Student: The target is the phospholipase A2 domain-containing protein from Microvirga, and the binder is a minibinder of 68 residues. Here are the two chains.
Target sequence: MFHGNWCGAGDADRASPIDALDRACRAHDLCYERHGRGACLCDKAILETTATLVKSPEVPEAVRSKAATVNSLFSAALCTETAKIPR
Starting binder: NPNALVNREYTVPKSELPEKADRVKKRYEKVAKRLGFRLETKRRRDSIELEVYDKDNDFLSYFFFRVQ
How does the starting design sit on the target?

Tutor: First, a caution: every structure and every outcome we discuss is computed, and none is measured. In the model, the binder uses its first strand, the loop before it, its first helix and part of its fourth strand. Leu5 and Val6 reach the target's Phe74, with Leu5 also touching Phe2, Cys7 and Val70, and Val6 touching Leu73. Arg8 hydrogen-bonds to the target's Tyr32 and to the backbone of Leu78, and pairs its charge with Asp43. Tyr10 also bonds to the Leu78 backbone. From the helix, Arg27 and Tyr28 bond to backbone positions between the target's Leu73 and Ala76, and Arg34 bonds to Ser72. Leu60 and Phe63 add nonpolar contacts from strand 4.

Student: Begin with Ala4, in the loop before strand 1, lightly touching the target's Gly8 and Ala9. What does A4F do?

Tutor: It is a poorer predicted binder, so the reference stays as it is. Phe4 makes a backbone-to-backbone hydrogen bond with the target's Ala9, and the binder's Leu5 gains Leu73, but neither rescues the design. The likely reason is size: the large ring seems to have no good place beside these small residues.

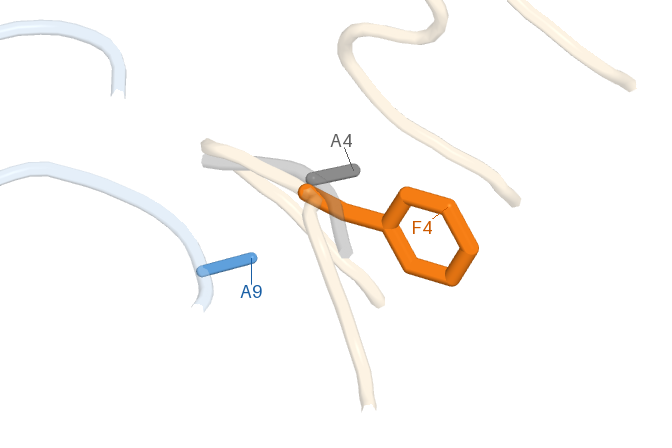
Close-up of A4F, with the old side chain in gray, the new one in orange and the target's Ala9 in blue. The close-ups each come from a single predicted structure, whose polar contacts are dashed; some don't hold up in repeat predictions, and the text doesn't count them.

Student: And A4W, at the same position?

Tutor: A4W is computed to be strongly unfavorable, and the reference is kept. The model cannot place Trp4 reliably, so no contact can be read from it. The result does agree with the idea that this spot has little room for a large aromatic side chain.

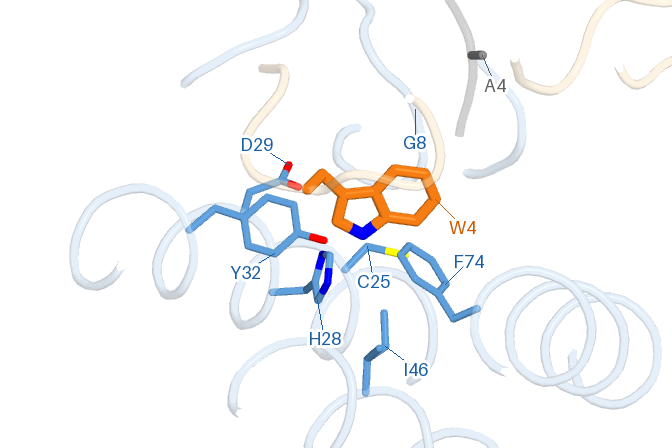
Close-up of A4W, the variant laid onto the earlier design's pose, with the target's Gly8, Cys25, His28, Asp29, Tyr32, Ile46 and Phe74.

Student: Pro2 lies near the start of the chain and only grazes the target's Ala9. What about P2M?

Tutor: It is predicted to be harmless, with no clear change, and it is not carried forward. Met2 makes no lasting contact, while Leu5 adds Gly8 and Leu35 adds Thr69 on the target. Pro2 contributes little to begin with, which probably explains why replacing it matters so little.

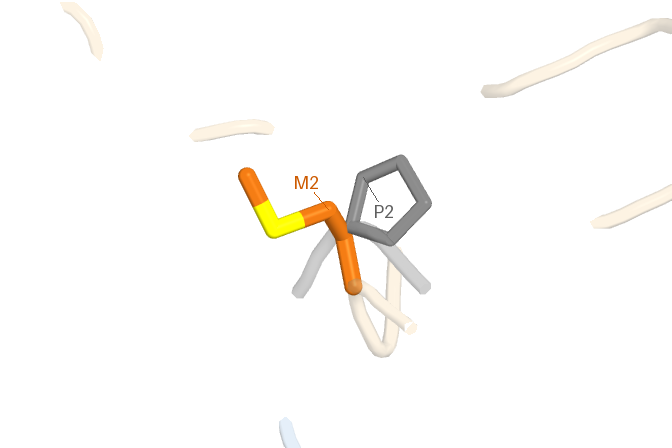
Close-up of P2M, where no target residue is close enough to be drawn.

Student: The next step joins two mutations, R34K/L60F. Arg34 is on helix 1 and Leu60 on strand 4.

Tutor: The pair is predicted to bind more weakly, so the reference is unchanged. Arg34 gives up its hydrogen bond to the target's Ser72, and Lys34 finds no steady partner. Phe60 keeps Leu73 but loses the target's Phe2. Contacts from Asn3, Lys20 and Arg27 thin out too. The loss of contacts fits the result, but the two mutations can't be separated here.

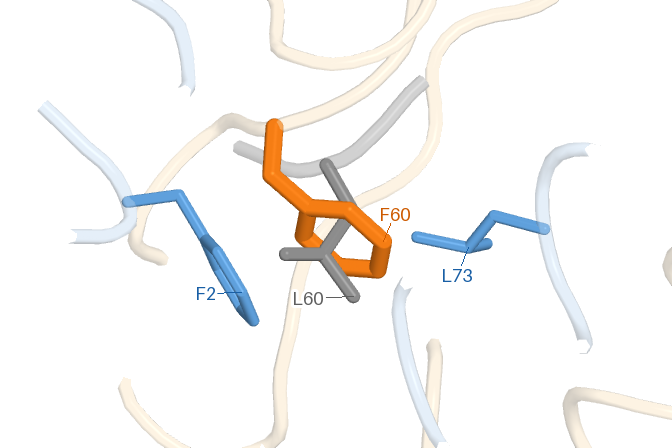
Close-up of L60F, with the target's Phe2 and Leu73.

Student: What happens with N7A/R27A? Asn7 bonds to the target's Arg37 from strand 1, and Arg27 bonds to the backbone of Ser75 and Ala76 from helix 1.

Tutor: Together they give a predicted loss, and neither is kept. Ala7 and Ala27 stay near the same target residues but touch them only lightly, and both sets of hydrogen bonds vanish. Alanine's short, nonpolar side chain cannot make such bonds, which probably contributes. How the loss divides between the two positions is unknown.

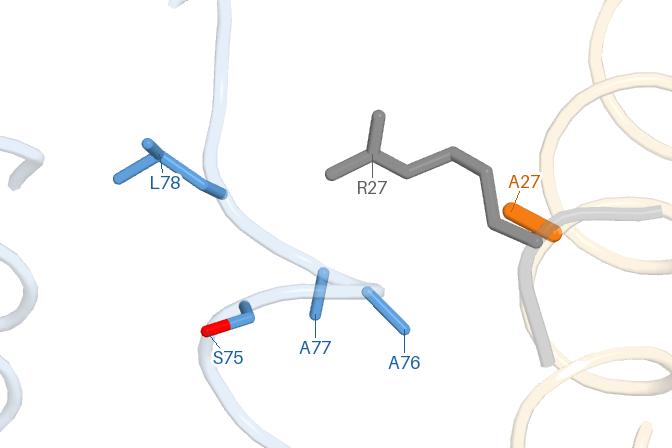
Close-up of R27A, with the target's Ser75, Ala76, Ala77 and Leu78.

Student: Now a step with four mutations: A4S/V6L/L60V/S61Y. Val6 touches Leu73 and Phe74, Leu60 touches Phe2 and Leu73, and Ser61 just reaches Leu73.

Tutor: The combination is predicted to be very harmful, and the reference stands. None of the four new side chains is placed reliably, so the contacts don't say why. Nor can any single mutation be blamed, since all four arrive together.

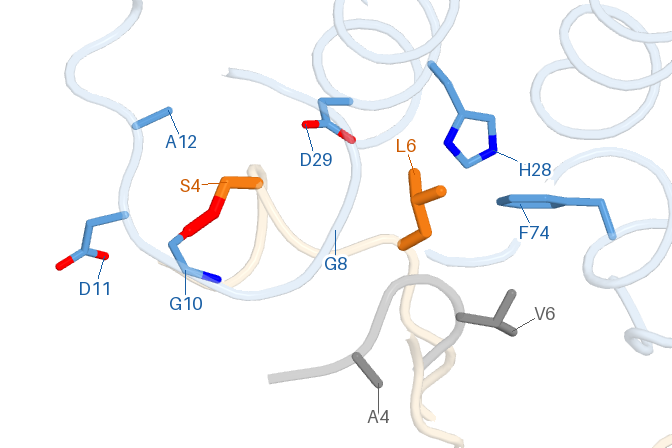
Close-up of V6L and A4S, with the target's Gly8, Gly10, Asp11, Ala12, His28, Asp29 and Phe74.

Student: Back to the start of the chain, with P2F/N3D. Asn3 rests against the target's Ala9.

Tutor: There is no clear predicted change, and the pair is not adopted. The binder's new Phe2 finds no lasting contact, and Asp3 lies only loosely against the target's Met1 and Ala9. This end of the binder seems to carry little of the interface, so changes in side-chain size or charge may count for little.

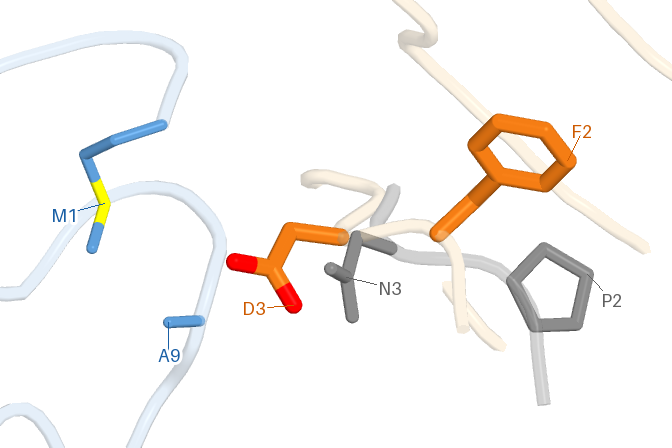
Close-up of N3D and P2F, with the target's Met1 and Ala9.

Student: Arg8 on strand 1 looks busy, with Tyr32, Gly38, Asp43 and the Leu78 backbone all within its reach. What does R8L do?

Tutor: It is a better predicted binder, and Leu8 enters the reference. The charge pair with Asp43 and the hydrogen bonds disappear, and Leu8 instead lies against Tyr32 and Arg37. Leu5 also gains Gly8, and Arg27 adds a bond to the backbone of Ala77. Burying a charged side chain costs it its contacts with water, so a nonpolar leucine may simply be cheaper here than arginine, despite the lost bonds.

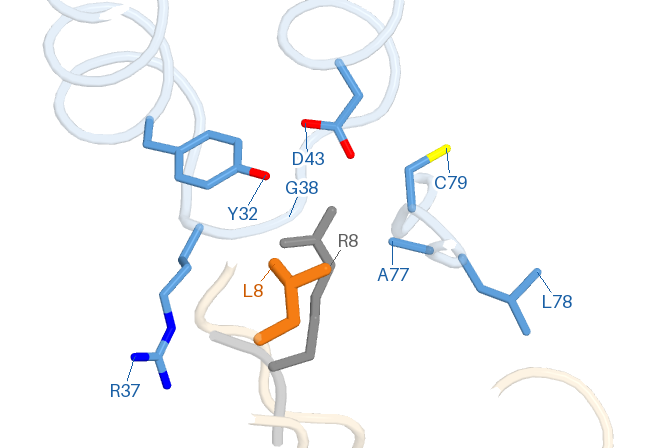
Close-up of R8L, with the target's Tyr32, Arg37, Gly38, Asp43, Ala77, Leu78 and Cys79.

Student: With Leu8 in place, how does R27H fare? Arg27 now bonds to the backbone of Ser75, Ala76 and Ala77.

Tutor: R27H is a large predicted loss, so Arg27 remains. His27 keeps its contact with Ala76 and a bond to that residue's backbone, but the other two bonds go. On strand 1, Glu9 also loses its salt bridge with the target's Arg37. Histidine is shorter than arginine and usually uncharged, which may make it a weak substitute.

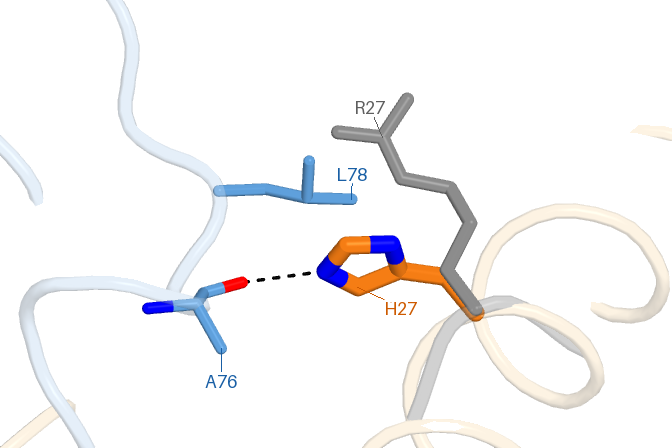
Close-up of R27H, the old binder laid onto the new pose, with the target's Ala76 and Leu78.

Student: What about N7E/R34Q? Asn7 now sits only loosely by the target's Arg37, and a glutamate there would bring a negative charge.

Tutor: The pair is computed to be unfavorable, and the reference holds. Residue 7 does bond to Arg37, but through its backbone, not through the new acidic side chain. Gln34 loses the bond to Ser72, Glu9 loses its salt bridge with Arg37, and Leu5 and Lys20 each drop a contact. These losses may outweigh the one gain, though the two mutations remain entangled.

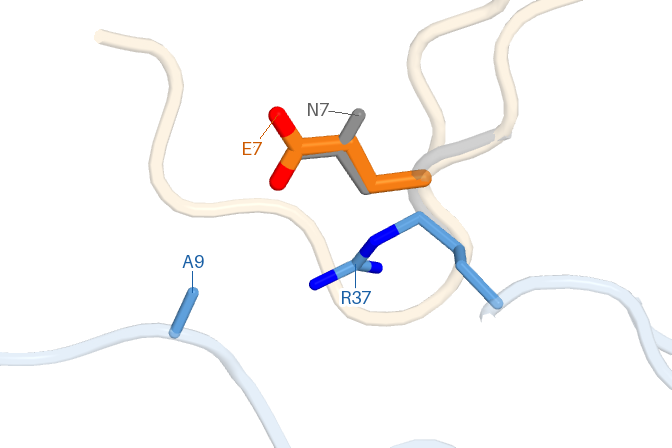
Close-up of N7E, with the target's Ala9 and Arg37.

Student: Ser61, on strand 4, is close to the target's Leu73. Does S61L help or hurt?

Tutor: It is predicted to bind much more weakly, and serine stays. Leu61 finds no steady contact of its own. Some contacts appear elsewhere, including one between Phe65 and Leu78, but Leu5 loses Phe74, Val6 loses Leu73 and Glu9 loses Arg37. Perhaps the larger side chain disturbs a close fit here.

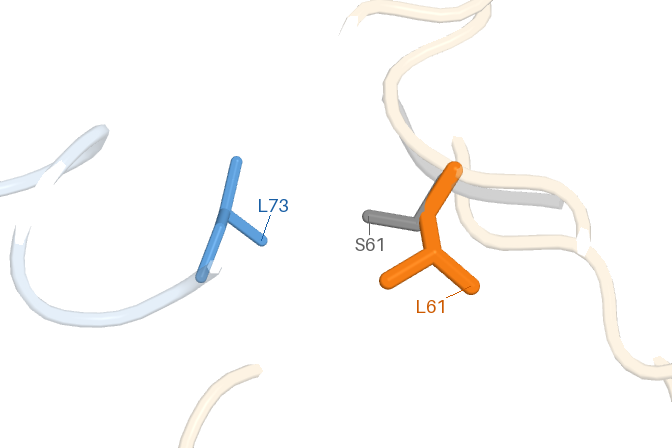
Close-up of S61L, with the target's Leu73.

Student: Tyr10, on strand 1, touches Leu78 and bonds to its backbone. What follows from Y10V?

Tutor: A large predicted loss follows, and Tyr10 is retained. Val10 makes no lasting contact with the target. Leu8 picks up Gly38 but leaves Tyr32, while Leu5 loses Phe74 and Glu9 loses Arg37. Valine has neither the ring nor the hydroxyl group of tyrosine, so it probably cannot replace what Tyr10 does against Leu78.

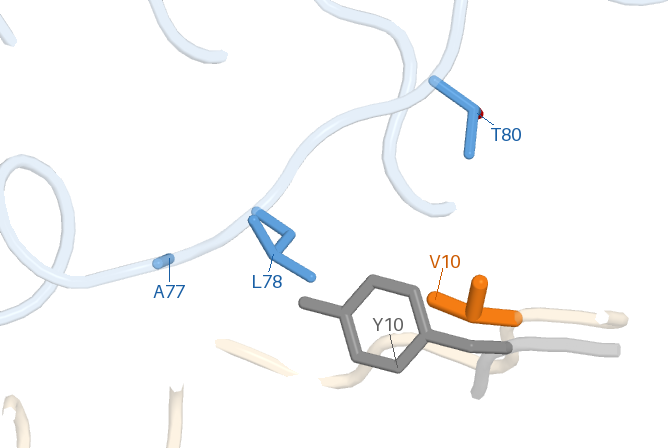
Close-up of Y10V, with the target's Ala77, Leu78 and Thr80.

Student: Next comes D58N/L60V. Asp58 is in a loop away from the target, while Leu60 touches Phe2 and Leu73.

Tutor: The pair is a predicted gain, and both mutations join the reference. Val60 keeps Leu73 but gives up Phe2, Leu5 lets go of Gly8, and Asn58 touches nothing on the target, just like Asp58. So the contacts don't explain the improvement, and the credit can't be assigned to either mutation.

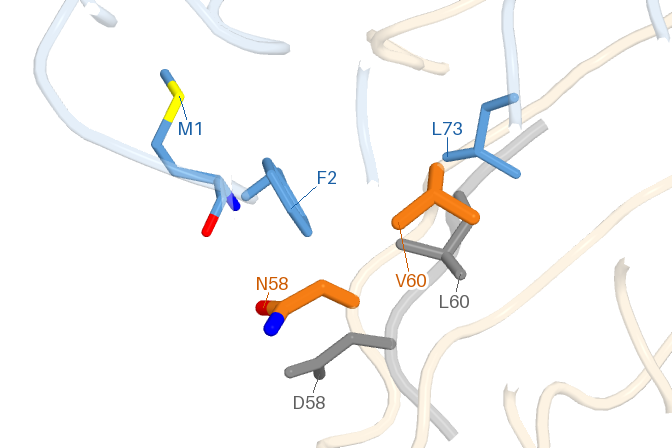
Close-up of L60V and D58N, with the target's Met1, Phe2 and Leu73.

Student: This step puts the arginine back: N3G/L8R/K30S/F64I. Lys30 and Phe64 have no steady contact with the target.

Tutor: It is predicted to be very harmful, so none of the four is kept. Arg8 recovers its bonds to Tyr32 and the Leu78 backbone and its salt bridge with Asp43. Gly3 bonds backbone to backbone with Ala9. Even so, the design falls well behind, and Glu9 loses its salt bridge with Arg37. The result agrees with the earlier preference for leucine at position 8, but the other three mutations could share the blame.

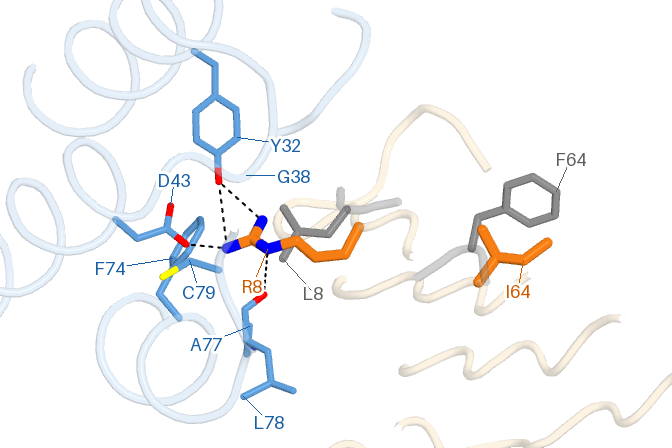
Close-up of L8R and F64I, with the target's Tyr32, Gly38, Asp43, Phe74, Ala77, Leu78 and Cys79.

Student: And N3H alone?

Tutor: It makes no clear predicted difference, and Asn3 stays. His3 still rests on the target's Ala9 and adds a backbone-to-backbone bond with it. That extra bond brings no visible benefit, in keeping with an edge position that has little influence.

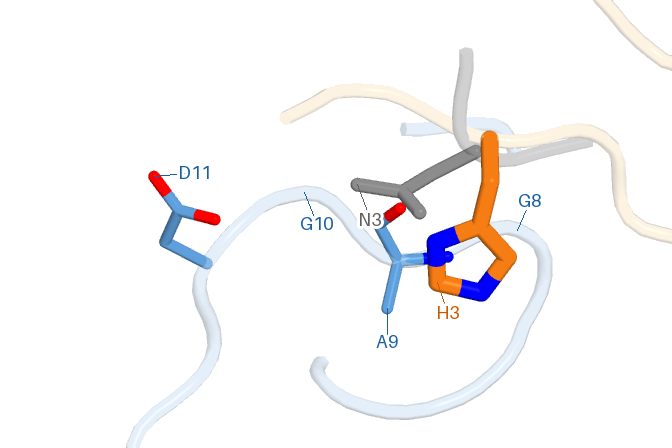
Close-up of N3H, with the target's Gly8, Ala9, Gly10 and Asp11.

Student: Arg23 is on helix 1, lightly touching Leu78. What does R23W change?

Tutor: Almost nothing, by prediction, and the reference is unaltered. Trp23 lies more fully against Leu78, and Leu35 gains Leu73. The added nonpolar contact may be offset by the loss of a charged, water-friendly side chain at the rim.

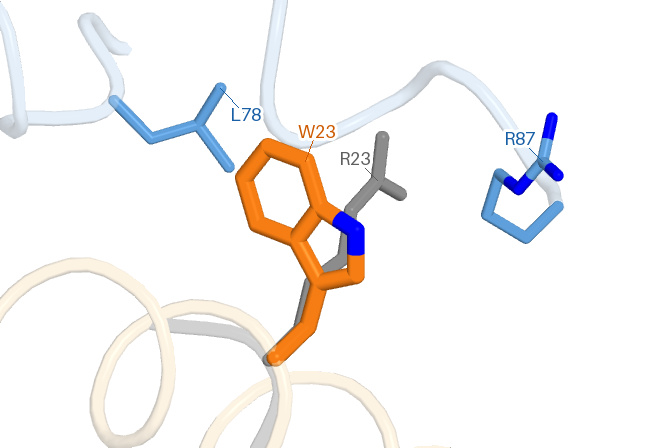
Close-up of R23W, with the target's Leu78 and Arg87.

Student: How about E9P/R34K? Glu9 pairs its negative charge with the target's Arg37, and Arg34 is now only loosely near Ser72.

Tutor: The pair is a much poorer predicted binder, and it is dropped. Neither new side chain is placed reliably. Proline cannot carry glutamate's charge, so the salt bridge has no replacement, which is a plausible part of the loss. The share due to Lys34 is unknown.

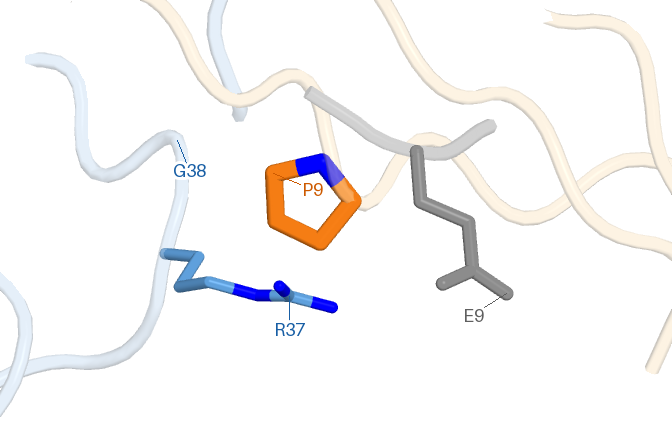
Close-up of E9P, with the target's Arg37 and Gly38.

Student: Then K26R/R27K/V31I/Y53W. Lys26 and Tyr53 don't contact the target, Arg27 bonds to the backbone of Ser75 and Ala76, and Val31 touches Ser72 and Ala76.

Tutor: The set is predicted to bind more tightly, and all four mutations enter the reference. Lys27 loses the backbone bonds and the contact with Leu78, keeping only Ala76. Ile31 keeps Ser72 and trades Ala76 for Leu73. Leu8 regains Arg37, while Phe37 loses Leu73. Isoleucine's extra bulk may help it reach Leu73, but no mutation here is tested alone, and the lost bonds leave the gain only partly explained.

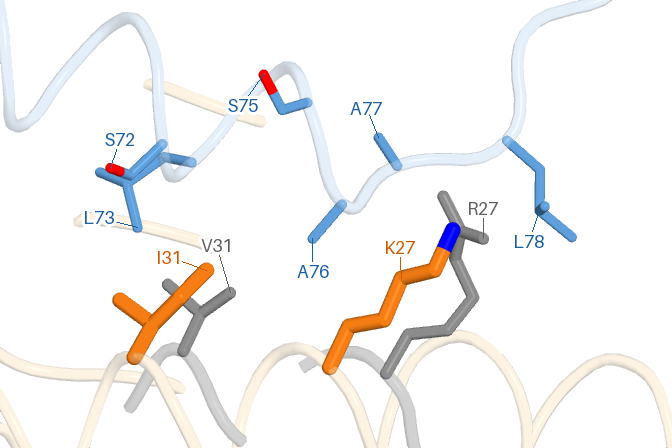
Close-up of R27K and V31I, with the target's Ser72, Leu73, Ser75, Ala76, Ala77 and Leu78.

Student: Which design comes out best overall?

Tutor: That last one, carrying R8L, D58N/L60V and K26R/R27K/V31I/Y53W together. It is predicted to bind far more tightly than the starting design.
Final binder: NPNALVNLEYTVPKSELPEKADRVKRKYEKIAKRLGFRLETKRRRDSIELEVWDKDNNFVSYFFFRVQ

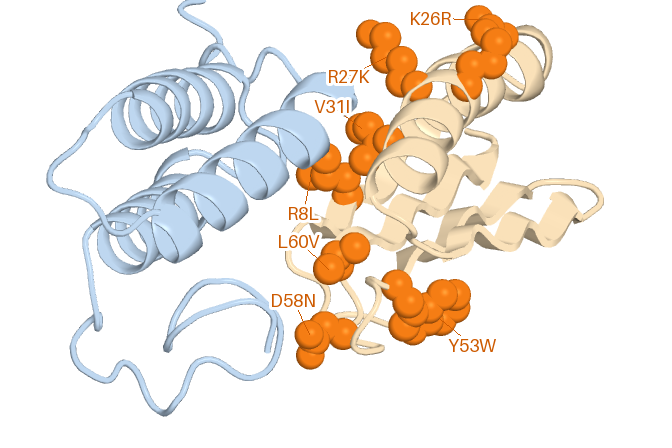
The whole final complex, with the target in pale blue, the binder in pale orange and the side chains that differ from the start as orange spheres.

Student: So what does this target want from a binder?

Tutor: The predictions favor a mostly nonpolar strand 1 with a few well-placed polar groups. Position 8 is the clearest case: leucine against Tyr32 and Arg37 is preferred to arginine, even though arginine makes more bonds. Tyr10 should stay aromatic with its hydroxyl group, since valine costs a great deal. An acidic Glu9 suits the positive Arg37, though its only direct test comes with a second mutation. Leu5 and Val6 supply nonpolar contact around Leu73 and Phe74; Leu5 is never varied, and Val6 only within a group.

On helix 1, position 27 seems to favor a long, positively charged side chain. Histidine alone does badly, alanine loses in a pair, and lysine appears in a winning set. Isoleucine at 31 is promising but not isolated. Arg34 is worth keeping for Ser72, although its replacements are tested only alongside other mutations. Tyr28 looks useful from its contacts alone.

On strand 4, valine at 60 belongs to one winning pair and one losing group, so its value depends on context or on its partners. Position 61 should stay small, as leucine is costly there. Phe63 is untested but touches Ala77.

The things to avoid are large aromatic side chains at position 4, and judging a mutation by its number of bonds. Positions 2, 3 and 23 tolerate several changes without clear benefit, so the predictions give little reason to spend effort there.